The binder covers two adjoining parts of coenzyme PQQ synthesis protein D from Paenibacillus: a helix face where acidic side chains border hydrophobic ones, and a set of strands with their connecting loops. The binder is an antibody Fv whose CDR-H3 spans the helix and a strand edge, while VL covers the strands and loops.

Target: MKYARNVFIQTRILNDKTYAVKNNDVYLLDEVAYKIWSLLDGERTVDEVATAIAEEYKADKETVLGDVNEFIQELKDVDFIEVV

Starting Fv: VH: EVQLVESGPSLVKPSQTLSLTCSVTGDSVSYDYWNWIRKFPGNKLEFMGYIDYSGDTYYKPSLKSRISITRDTSKNQYFLQLNSVTAEDTATYYCARQGTRKYLLFNFFDYWGQGTSVTVSS VL: DIQMTQTTSSLSASLGDGITISCRASQDIGIELNWYQQKPDGTVKLLIYYTEYLQSGVPSRFSGSGSGTDYSLTISNLEQEDIATYFCQQGEELPYTFGGGTKLEIK

Backbone model:
């Protein structure tokens, strides 16, 4: 399954903090969440996103895949991503 | 609708432990962040600490030696214990939800309880 | 700790007027400034989060602005229900801290 960020979402960086903004929906993303968010561009499957993150952070792929799936569910709940 | 209700004693003697309960309806204490905030005479608000969705806690450093925040997920409640109280702990105590998610974060309190007044006196 | 200052502790205004409540942070807090209303009965509600965004159910006559260290809450067309104490709070770093509050009275 491939996901892309909703086209109406803006990403703002202020004081080394990253915020994702859609109308009145504003959330802070920590560093890892921001990296996952940046990879959700419609070009990668969830598995490919998890692989990229696991390689960058030298982390266990199955653990990262679980984290990515949880984040994707949060993003779906607030309509921040779309299925491609 | 999320509702939070504080309960506990209104009078505690110096050197004793203040114990408060927050009962939550409309949400689960297994999700989000659950906070204690107090308001002193003279309208000063103080954030005391929280317990998060994973059961991990943060305590304001000035309180860390005396504070404990715990939860009972089966009763949908979370608790404040403040040890060795003095008259300076006299305040109205609030429980408050920080409806932040695990990855989509925010640092504000979107639902508050009504508050419970606690006096520390001999 | 970041200190939050509301220099005006009390305001008096007439129905239908506009007022502005100020809040200053001891350091840059970006957009991490939130406003709360405490009614006389003690109930507390979030009004504005991230400096300018209205919480669901908050009337559009409330607005927020600011950046860096200086922030404002503006209430236009004051109504009787706006009698309350208003607190700012920073979310930039733990421990979170509050301003001293500004009590609004309607004369």
């Amino acid at each position: 399954m491939k996901y892309a960020r909703n086209v109406f979402i803006q990403t703002r960086i202020l004081n080394d903090k990253t915020y994702a903004v859609k109308n009145n929906d504003v959330y802070l993303l920590d560093e890892v969440a921001y990296k996952i968010w940046s990879l959700l561009d419609g070009e990668r499957t969830v598995d490919e996103v998890a692989t990229a993150i696991a390689e960058e952070y030298k982390a266990d792929k199955e653990t990262v895949l679980g984290d990515v799936n949880e984040f994707i569910q949060e993003l779906k709940d607030v309509d921040f991503i779309e299925v491609v | 609708e999320v509702q939070l209700v504080e309960s506990g004693p209104s009078l505690v003697k110096p050197s004793q432990t203040l114990s408060l309960t927050c009962s939550v309806t409309g949400d689960s204490v297994s999700y989000d962040y659950w906070n204690w905030i107090r308001k002193f005479p003279g309208n000063k608000l103080e954030f005391m600490g929280y317990i998060d969705y994973s059961g991990d806690t943060y305590y304001k450093p000035s309180l860390k030696s005396r504070i404990s925040i715990t939860r009972d997920t089966s009763k949908n409640q979370y608790f404040l214990q403040l040890n060795s109280v003095t008259a300076e702990d006299t305040a109205t105590y609030y429980c408050a939800r920080q409806g932040t998610r695990k990855y989509l974060l925010f640092n504000f309190f979107d639902y508050w309880g009504q508050g419970t007044s606690v006096t520390v006196s001999s | 700790d970041i200190q939050m200052t509301q220099t005006t502790s009390s305001l008096s205004a007439s129905l239908g007027d506009g007022i502005t409540i100020s809040c200053r942070a001891s350091q840059d807090i970006g957009i991490e400034l939130n406003w709360y209303q405490q009614k006389p009965d003690g109930t507390v509600k979030l009004l504005i989060y991230y400096t300018e965004y209205l919480q669901s159910g908050v009337p559009s006559r409330f607005s927020g602005s600011g950046s860096g260290t200086d922030y404002s809450l503006t209430i236009s067309n004051l109504e009787q229900e706006d009698i309350a104490t208003y607190f700012c709070q920073q979310g930039e770093e733990l421990p979170y801290t509050f301003g001293g509050g500004t009590k609004l009275e309607i004369k």

Numbering is sequential along each chain. Binder residues are marked VH or VL, and unmarked ones belong to the target. All structures and outcomes here are model predictions, untested by experiment. Each candidate is compared with the parent sequence, the best design up to that point.

## Candidate 1: VH 103

Phenylalanine in place of VH Tyr103, in CDR-H3, is predicted to be neutral. Hydrogen bonds to Asp67 and Glu70 disappear, but the ring still lies against both, along with Phe71 and Glu74, and VH Lys102 gains a salt bridge to Asp67. The hydroxyl seems dispensable, though the parent stays unchanged.

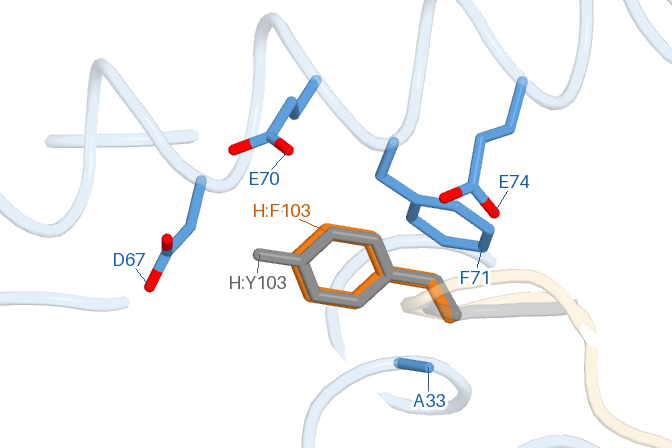
Phenylalanine in place of VH Tyr103 near Asp67, Glu70, Phe71 and Glu74, with the old side chain gray, the new one orange and target residues blue. Only one of the repeated predictions is pictured each time, with dashes for its possible hydrogen bonds; the discussion ignores those that don't recur across predictions.

## Candidate 2: VH 30, 101, 103, 106

This candidate has threonine in place of VH Ser30, tyrosine in place of VH Arg101, phenylalanine in place of VH Tyr103 and proline in place of VH Phe106. It ranks far lower. VH Tyr101 trades a salt bridge with Asp77 for broader packing, and VH Pro106 still meets Tyr27. Proline could strain the loop, but the contacts identify no culprit.

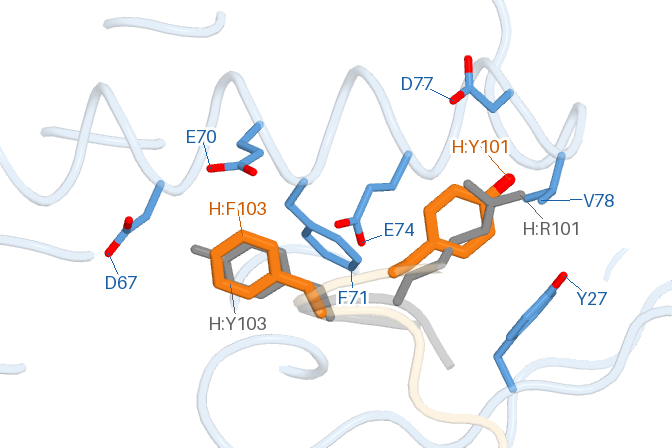
VH Tyr101 and VH Phe103 with Tyr27, Phe71, Glu74 and Asp77.

## Candidate 3: VH 101, 103, 104, 107

With lysine in place of both VH Arg101 and VH Tyr103, and isoleucine in place of both VH Leu104 and VH Asn107, predicted affinity is much lower. No reliable binding mode emerges. Losing the ring and reshaping the leucine, both neighbors of Phe71, may disrupt the hydrophobic fit.

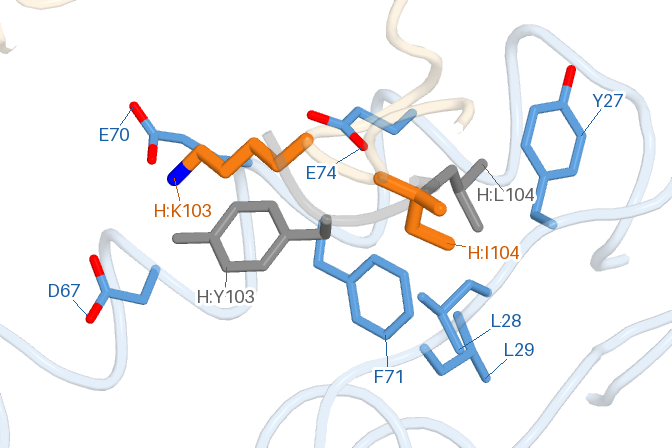
VH Lys103 and VH Ile104 overlaid on the parent's pose near Tyr27, Phe71 and Glu74.

## Candidate 4: VH 101

Phenylalanine in place of VH Arg101 has a strongly negative predicted effect. Arginine lies along Glu74 and pairs with Asp77, whereas the mutant cannot be placed with confidence. A wholly nonpolar ring may suit this acidic spot poorly.

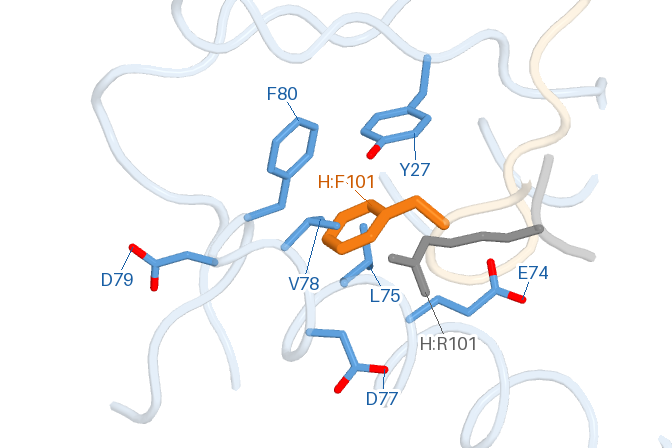
VH Phe101 overlaid on the parent's pose near Glu74, Asp77 and Val78.

## Candidate 5: VH 30, 101, 105, 106

Lysine in place of VH Ser30, tyrosine in place of VH Arg101, glutamine in place of VH Leu105 and proline in place of VH Phe106 are together predicted to be highly deleterious. The backbone hydrogen bond from VH 105 to Leu28 is lost, and the proline only grazes Tyr27. The loop appears to loosen from the strand edge.

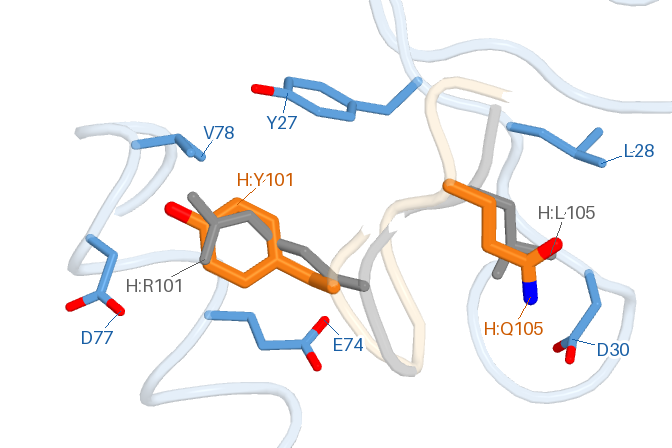
VH Tyr101 and VH Gln105 with Tyr27, Leu28, Glu74 and Asp77.

## Candidate 6: VH 104

Arginine in place of VH Leu104 ranks far lower. Leucine nestles among Tyr27, Phe71, Glu74 and Leu75, while the mutant has no dependable pose. Burying a long, charged side chain in this largely hydrophobic pocket is probably costly.

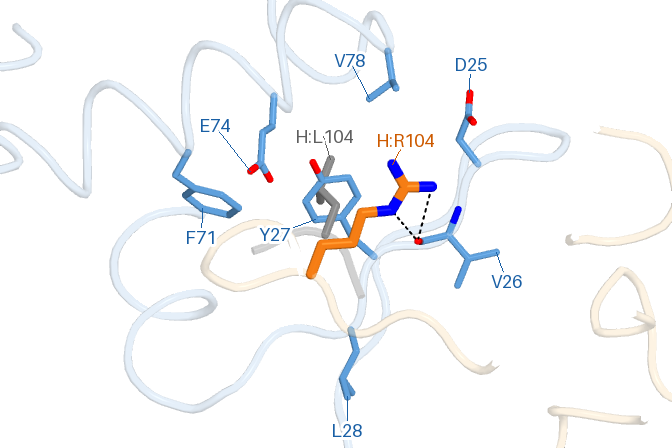
Arginine in place of VH Leu104 with Tyr27, Phe71 and Glu74.

## Candidate 7: VH 103 and VL 32, 91, 92

Here valine in place of VH Tyr103 joins aspartate in place of VL Glu32, leucine in place of VL Gly91 and methionine in place of VL Glu92. Predicted affinity is much lower, and the docking is uncertain. The mutations remove the ring on the helix, shorten Tyr19's hydrogen-bond partner and take away the charge that pairs with Lys17. Any of these could contribute.

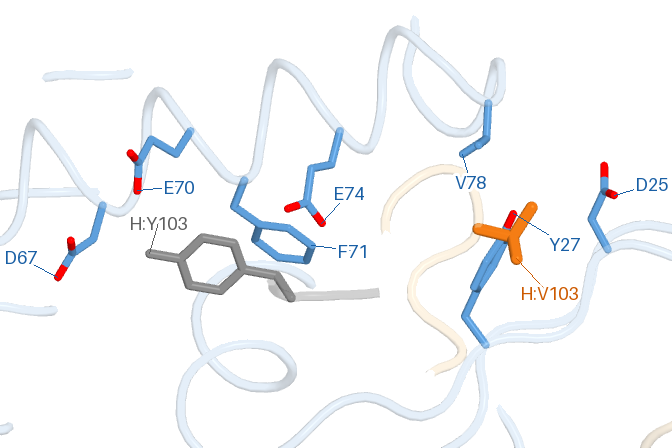
VH Val103 overlaid on the parent's pose near Asp67, Glu70, Phe71 and Glu74.

## Candidate 8: VH 106

Arginine in place of VH Phe106 is predicted to be beneficial. It keeps the contact with Tyr27 and adds a hydrogen bond to the Val26 backbone, plausibly because its long stem can pack while its tip donates to a carbonyl. Elsewhere, VL Glu52 forms a salt bridge with Arg12, VL Tyr53 hydrogen-bonds to the same residue, and VL Tyr49 meets Val26. This becomes the parent sequence.

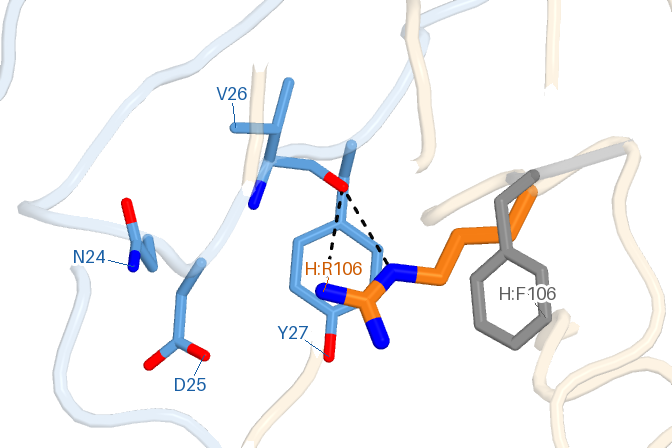
Arginine in place of VH Phe106 with Asp25, Val26 and Tyr27.

## Candidate 9: VH 101

Tyrosine in place of VH Arg101 leaves the ranking about level, and the parent is kept. Packing against Tyr27, Glu74, Asp77 and Val78 apparently offsets the lost salt bridge. The hydroxyl may explain why tyrosine fares better than phenylalanine, though the parents differ and no hydrogen bond appears.

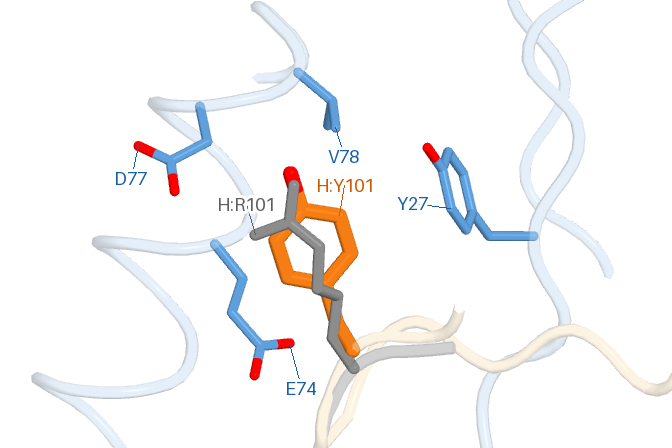
Tyrosine in place of VH Arg101 with Tyr27, Glu74, Asp77 and Val78.

## Candidate 10: VH 99, 101, 102 and VL 32

The predicted effect is strongly negative for lysine in place of VH Gly99, leucine in place of VH Arg101, threonine in place of VH Lys102 and proline in place of VL Glu32. Salt bridges to Glu70 and Asp77 vanish, as do hydrogen bonds to Tyr19 and Asn15. A new hydrogen bond from the threonine to Glu74 and extra packing by VH Leu104 seem insufficient compensation.

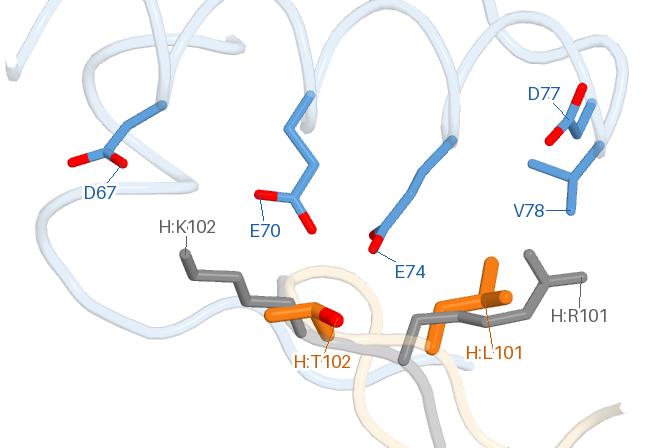
VH Leu101 and VH Thr102 with Glu70, Glu74 and Asp77.

## Candidate 11: VH 99, 104 and VL 49, 53

Combining alanine in place of VH Gly99, valine in place of VH Leu104, histidine in place of VL Tyr49 and arginine in place of VL Tyr53 ranks far lower. The complex has no convincing arrangement. Valine may underfill the Phe71 pocket, both tyrosines that cover Val26 are replaced, and the new arginine could repel Arg12.

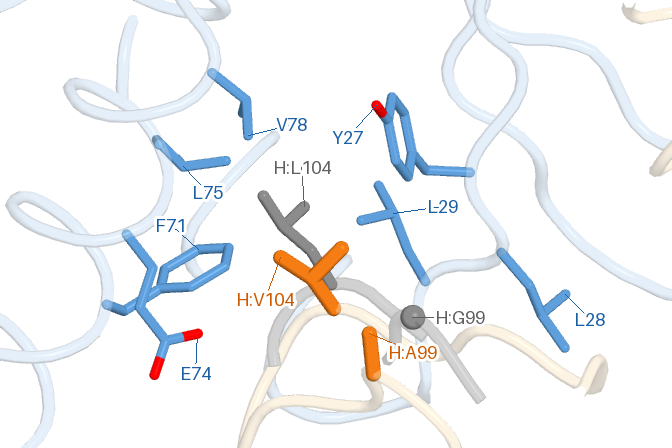
VH Ala99 and VH Val104 with Tyr27, Phe71 and Leu75.

## Candidate 12: VH 31, 32, 101, 105

Arginine in place of VH Tyr31, asparagine in place of VH Asp32, glycine in place of VH Arg101 and glutamine in place of VH Leu105 are jointly predicted to be neutral, so the parent stands. The CDR-H1 positions make no lasting contact, and glycine gives up the Asp77 salt bridge, which again looks optional. Glutamine retains both the packing and the backbone bond with Leu28. That casts suspicion on the proline shared by candidates 2 and 5, although it is never tested alone.

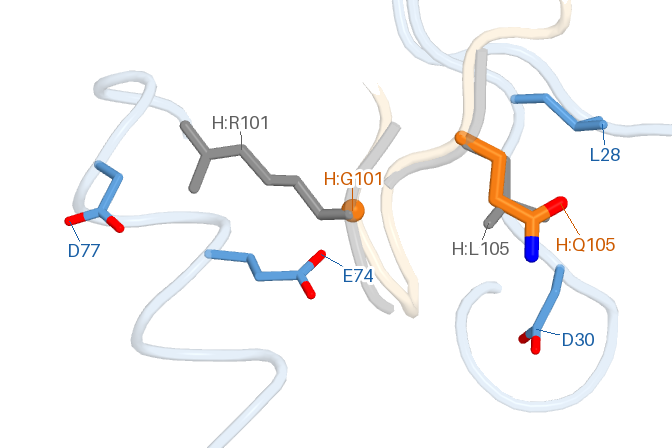
VH Gly101 and VH Gln105 with Leu28, Glu74 and Asp77.

## Candidate 13: VH 101, 103, 107 and VL 50

With tyrosine in place of VH Arg101, phenylalanine in place of VH Tyr103, and leucine in place of both VH Asn107 and VL Tyr50, predicted affinity is higher. The rings cover the helix from Asp67 to Val78, VL Leu50 keeps the contacts with Tyr19 and Val26, and VH Leu107 has no steady target contact. Each ring mutation is neutral alone in an earlier parent, so the gain may come from the leucines or the combination. All four carry forward into the new parent sequence.

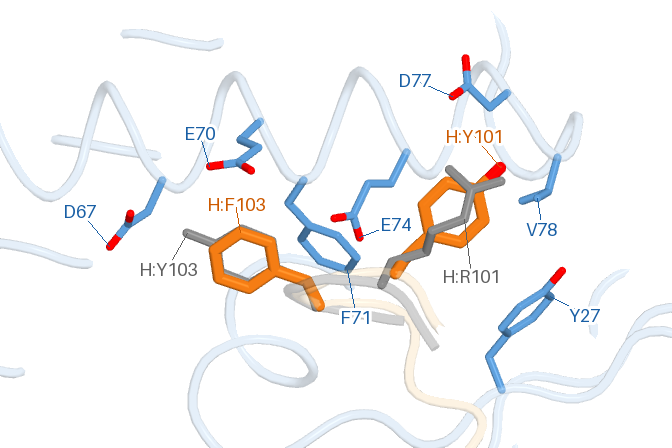
VH Tyr101 and VH Phe103 with Asp67, Phe71, Glu74 and Val78.

## Candidate 14: VL 54

Isoleucine in place of VL Leu54, in CDR-L2, leaves predicted affinity essentially unchanged and is not adopted. The backbone hydrogen bond to Asn24 is lost, along with some neighboring packing against Val26 and Tyr19. This edge of the interface seems forgiving.

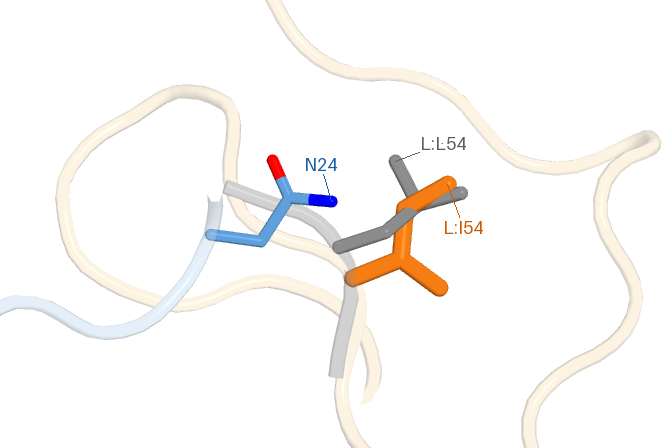
Isoleucine in place of VL Leu54 beside Asn24.

## Candidate 15: VH 101 and VL 29, 50, 54

Asparagine in place of VH Tyr101, valine in place of VL Ile29, aspartate in place of VL Leu50 and arginine in place of VL Leu54 are predicted to be severely deleterious as a set. Asparagine reaches only Glu74, aspartate loses Tyr19 and scarcely meets Val26, and the Asn24 backbone bond goes. Given the earlier tolerance at VH 101 and VL 54, a charge on the hydrophobic Tyr19 and Val26 patch is a plausible, unproven cause.

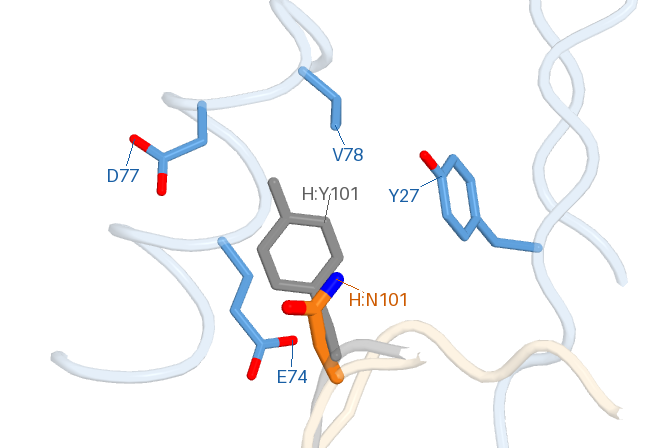
Asparagine in place of VH Tyr101 with Tyr27, Glu74, Asp77 and Val78.

## Candidate 16: VL 28, 30, 52, 54

The candidate with lysine in place of VL Asp28, tyrosine in place of VL Gly30, aspartate in place of VL Glu52 and glutamate in place of VL Leu54 ranks lower. The new tyrosine rests against Asn15 and the Asn24 backbone bond survives, but the Asn15 hydrogen bond and Arg12 salt bridge are lost. Aspartate may be too short to reach Arg12.

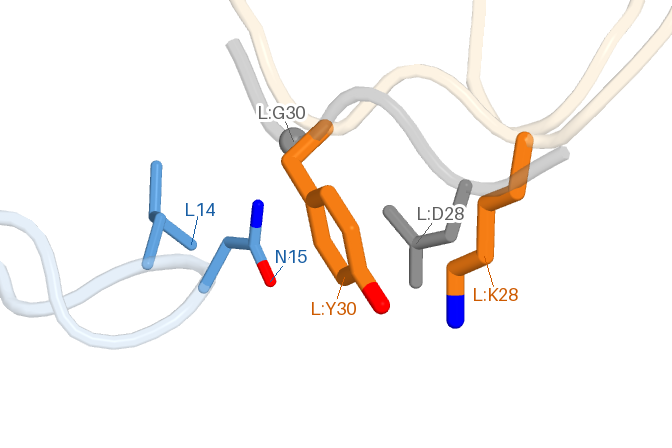
VL Lys28 and VL Tyr30 with Leu14 and Asn15.

## What the target wants

Candidate 13 is the best design overall and ranks far higher than the start, with a confidently predicted interface. It carries VH Tyr101, VH Phe103, VH Arg106, VH Leu107 and VL Leu50.

Final Fv: VH: EVQLVESGPSLVKPSQTLSLTCSVTGDSVSYDYWNWIRKFPGNKLEFMGYIDYSGDTYYKPSLKSRISITRDTSKNQYFLQLNSVTAEDTATYYCARQGTYKFLLRLFFDYWGQGTSVTVSS VL: DIQMTQTTSSLSASLGDGITISCRASQDIGIELNWYQQKPDGTVKLLIYLTEYLQSGVPSRFSGSGSGTDYSLTISNLEQEDIATYFCQQGEELPYTFGGGTKLEIK

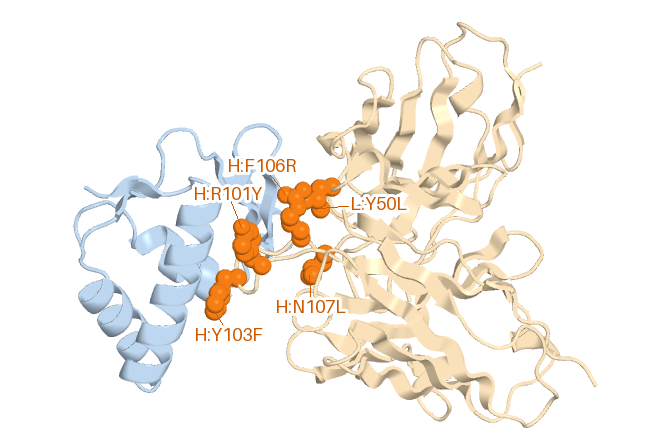
The final complex, with the target pale blue, the binder pale orange and side chains that differ from the start as orange spheres.

On the helix, the predictions favor lysine at VH 102 beside Glu70, an aromatic ring at VH 103, and leucine at VH 104 in the Phe71 pocket, with their backbone hydrogen bonds to Glu74 intact. VH 101 accepts arginine, tyrosine or, in combination, glycine. At the strand edge, VH 105 can be leucine or glutamine, pairing with the Leu28 backbone. Arginine at VH 106, reaching the Val26 backbone, is the only mutation predicted to help by itself.

In VL, the favored pattern is a hydrophobic side chain at 50, tyrosines at 49 and 53, and acidic residues at 28, 32, 52 and 92 facing Asn15, Tyr19, Arg12 and Lys17, respectively. These preferences rest on combined mutations and modelled contacts.

The predictions argue most directly against arginine at VH 104 and phenylalanine at VH 101. More tentatively, they disfavor proline at VH 106, nonaromatic residues at VH 103, beta-branched ones at VH 104 and aspartate at VL 50.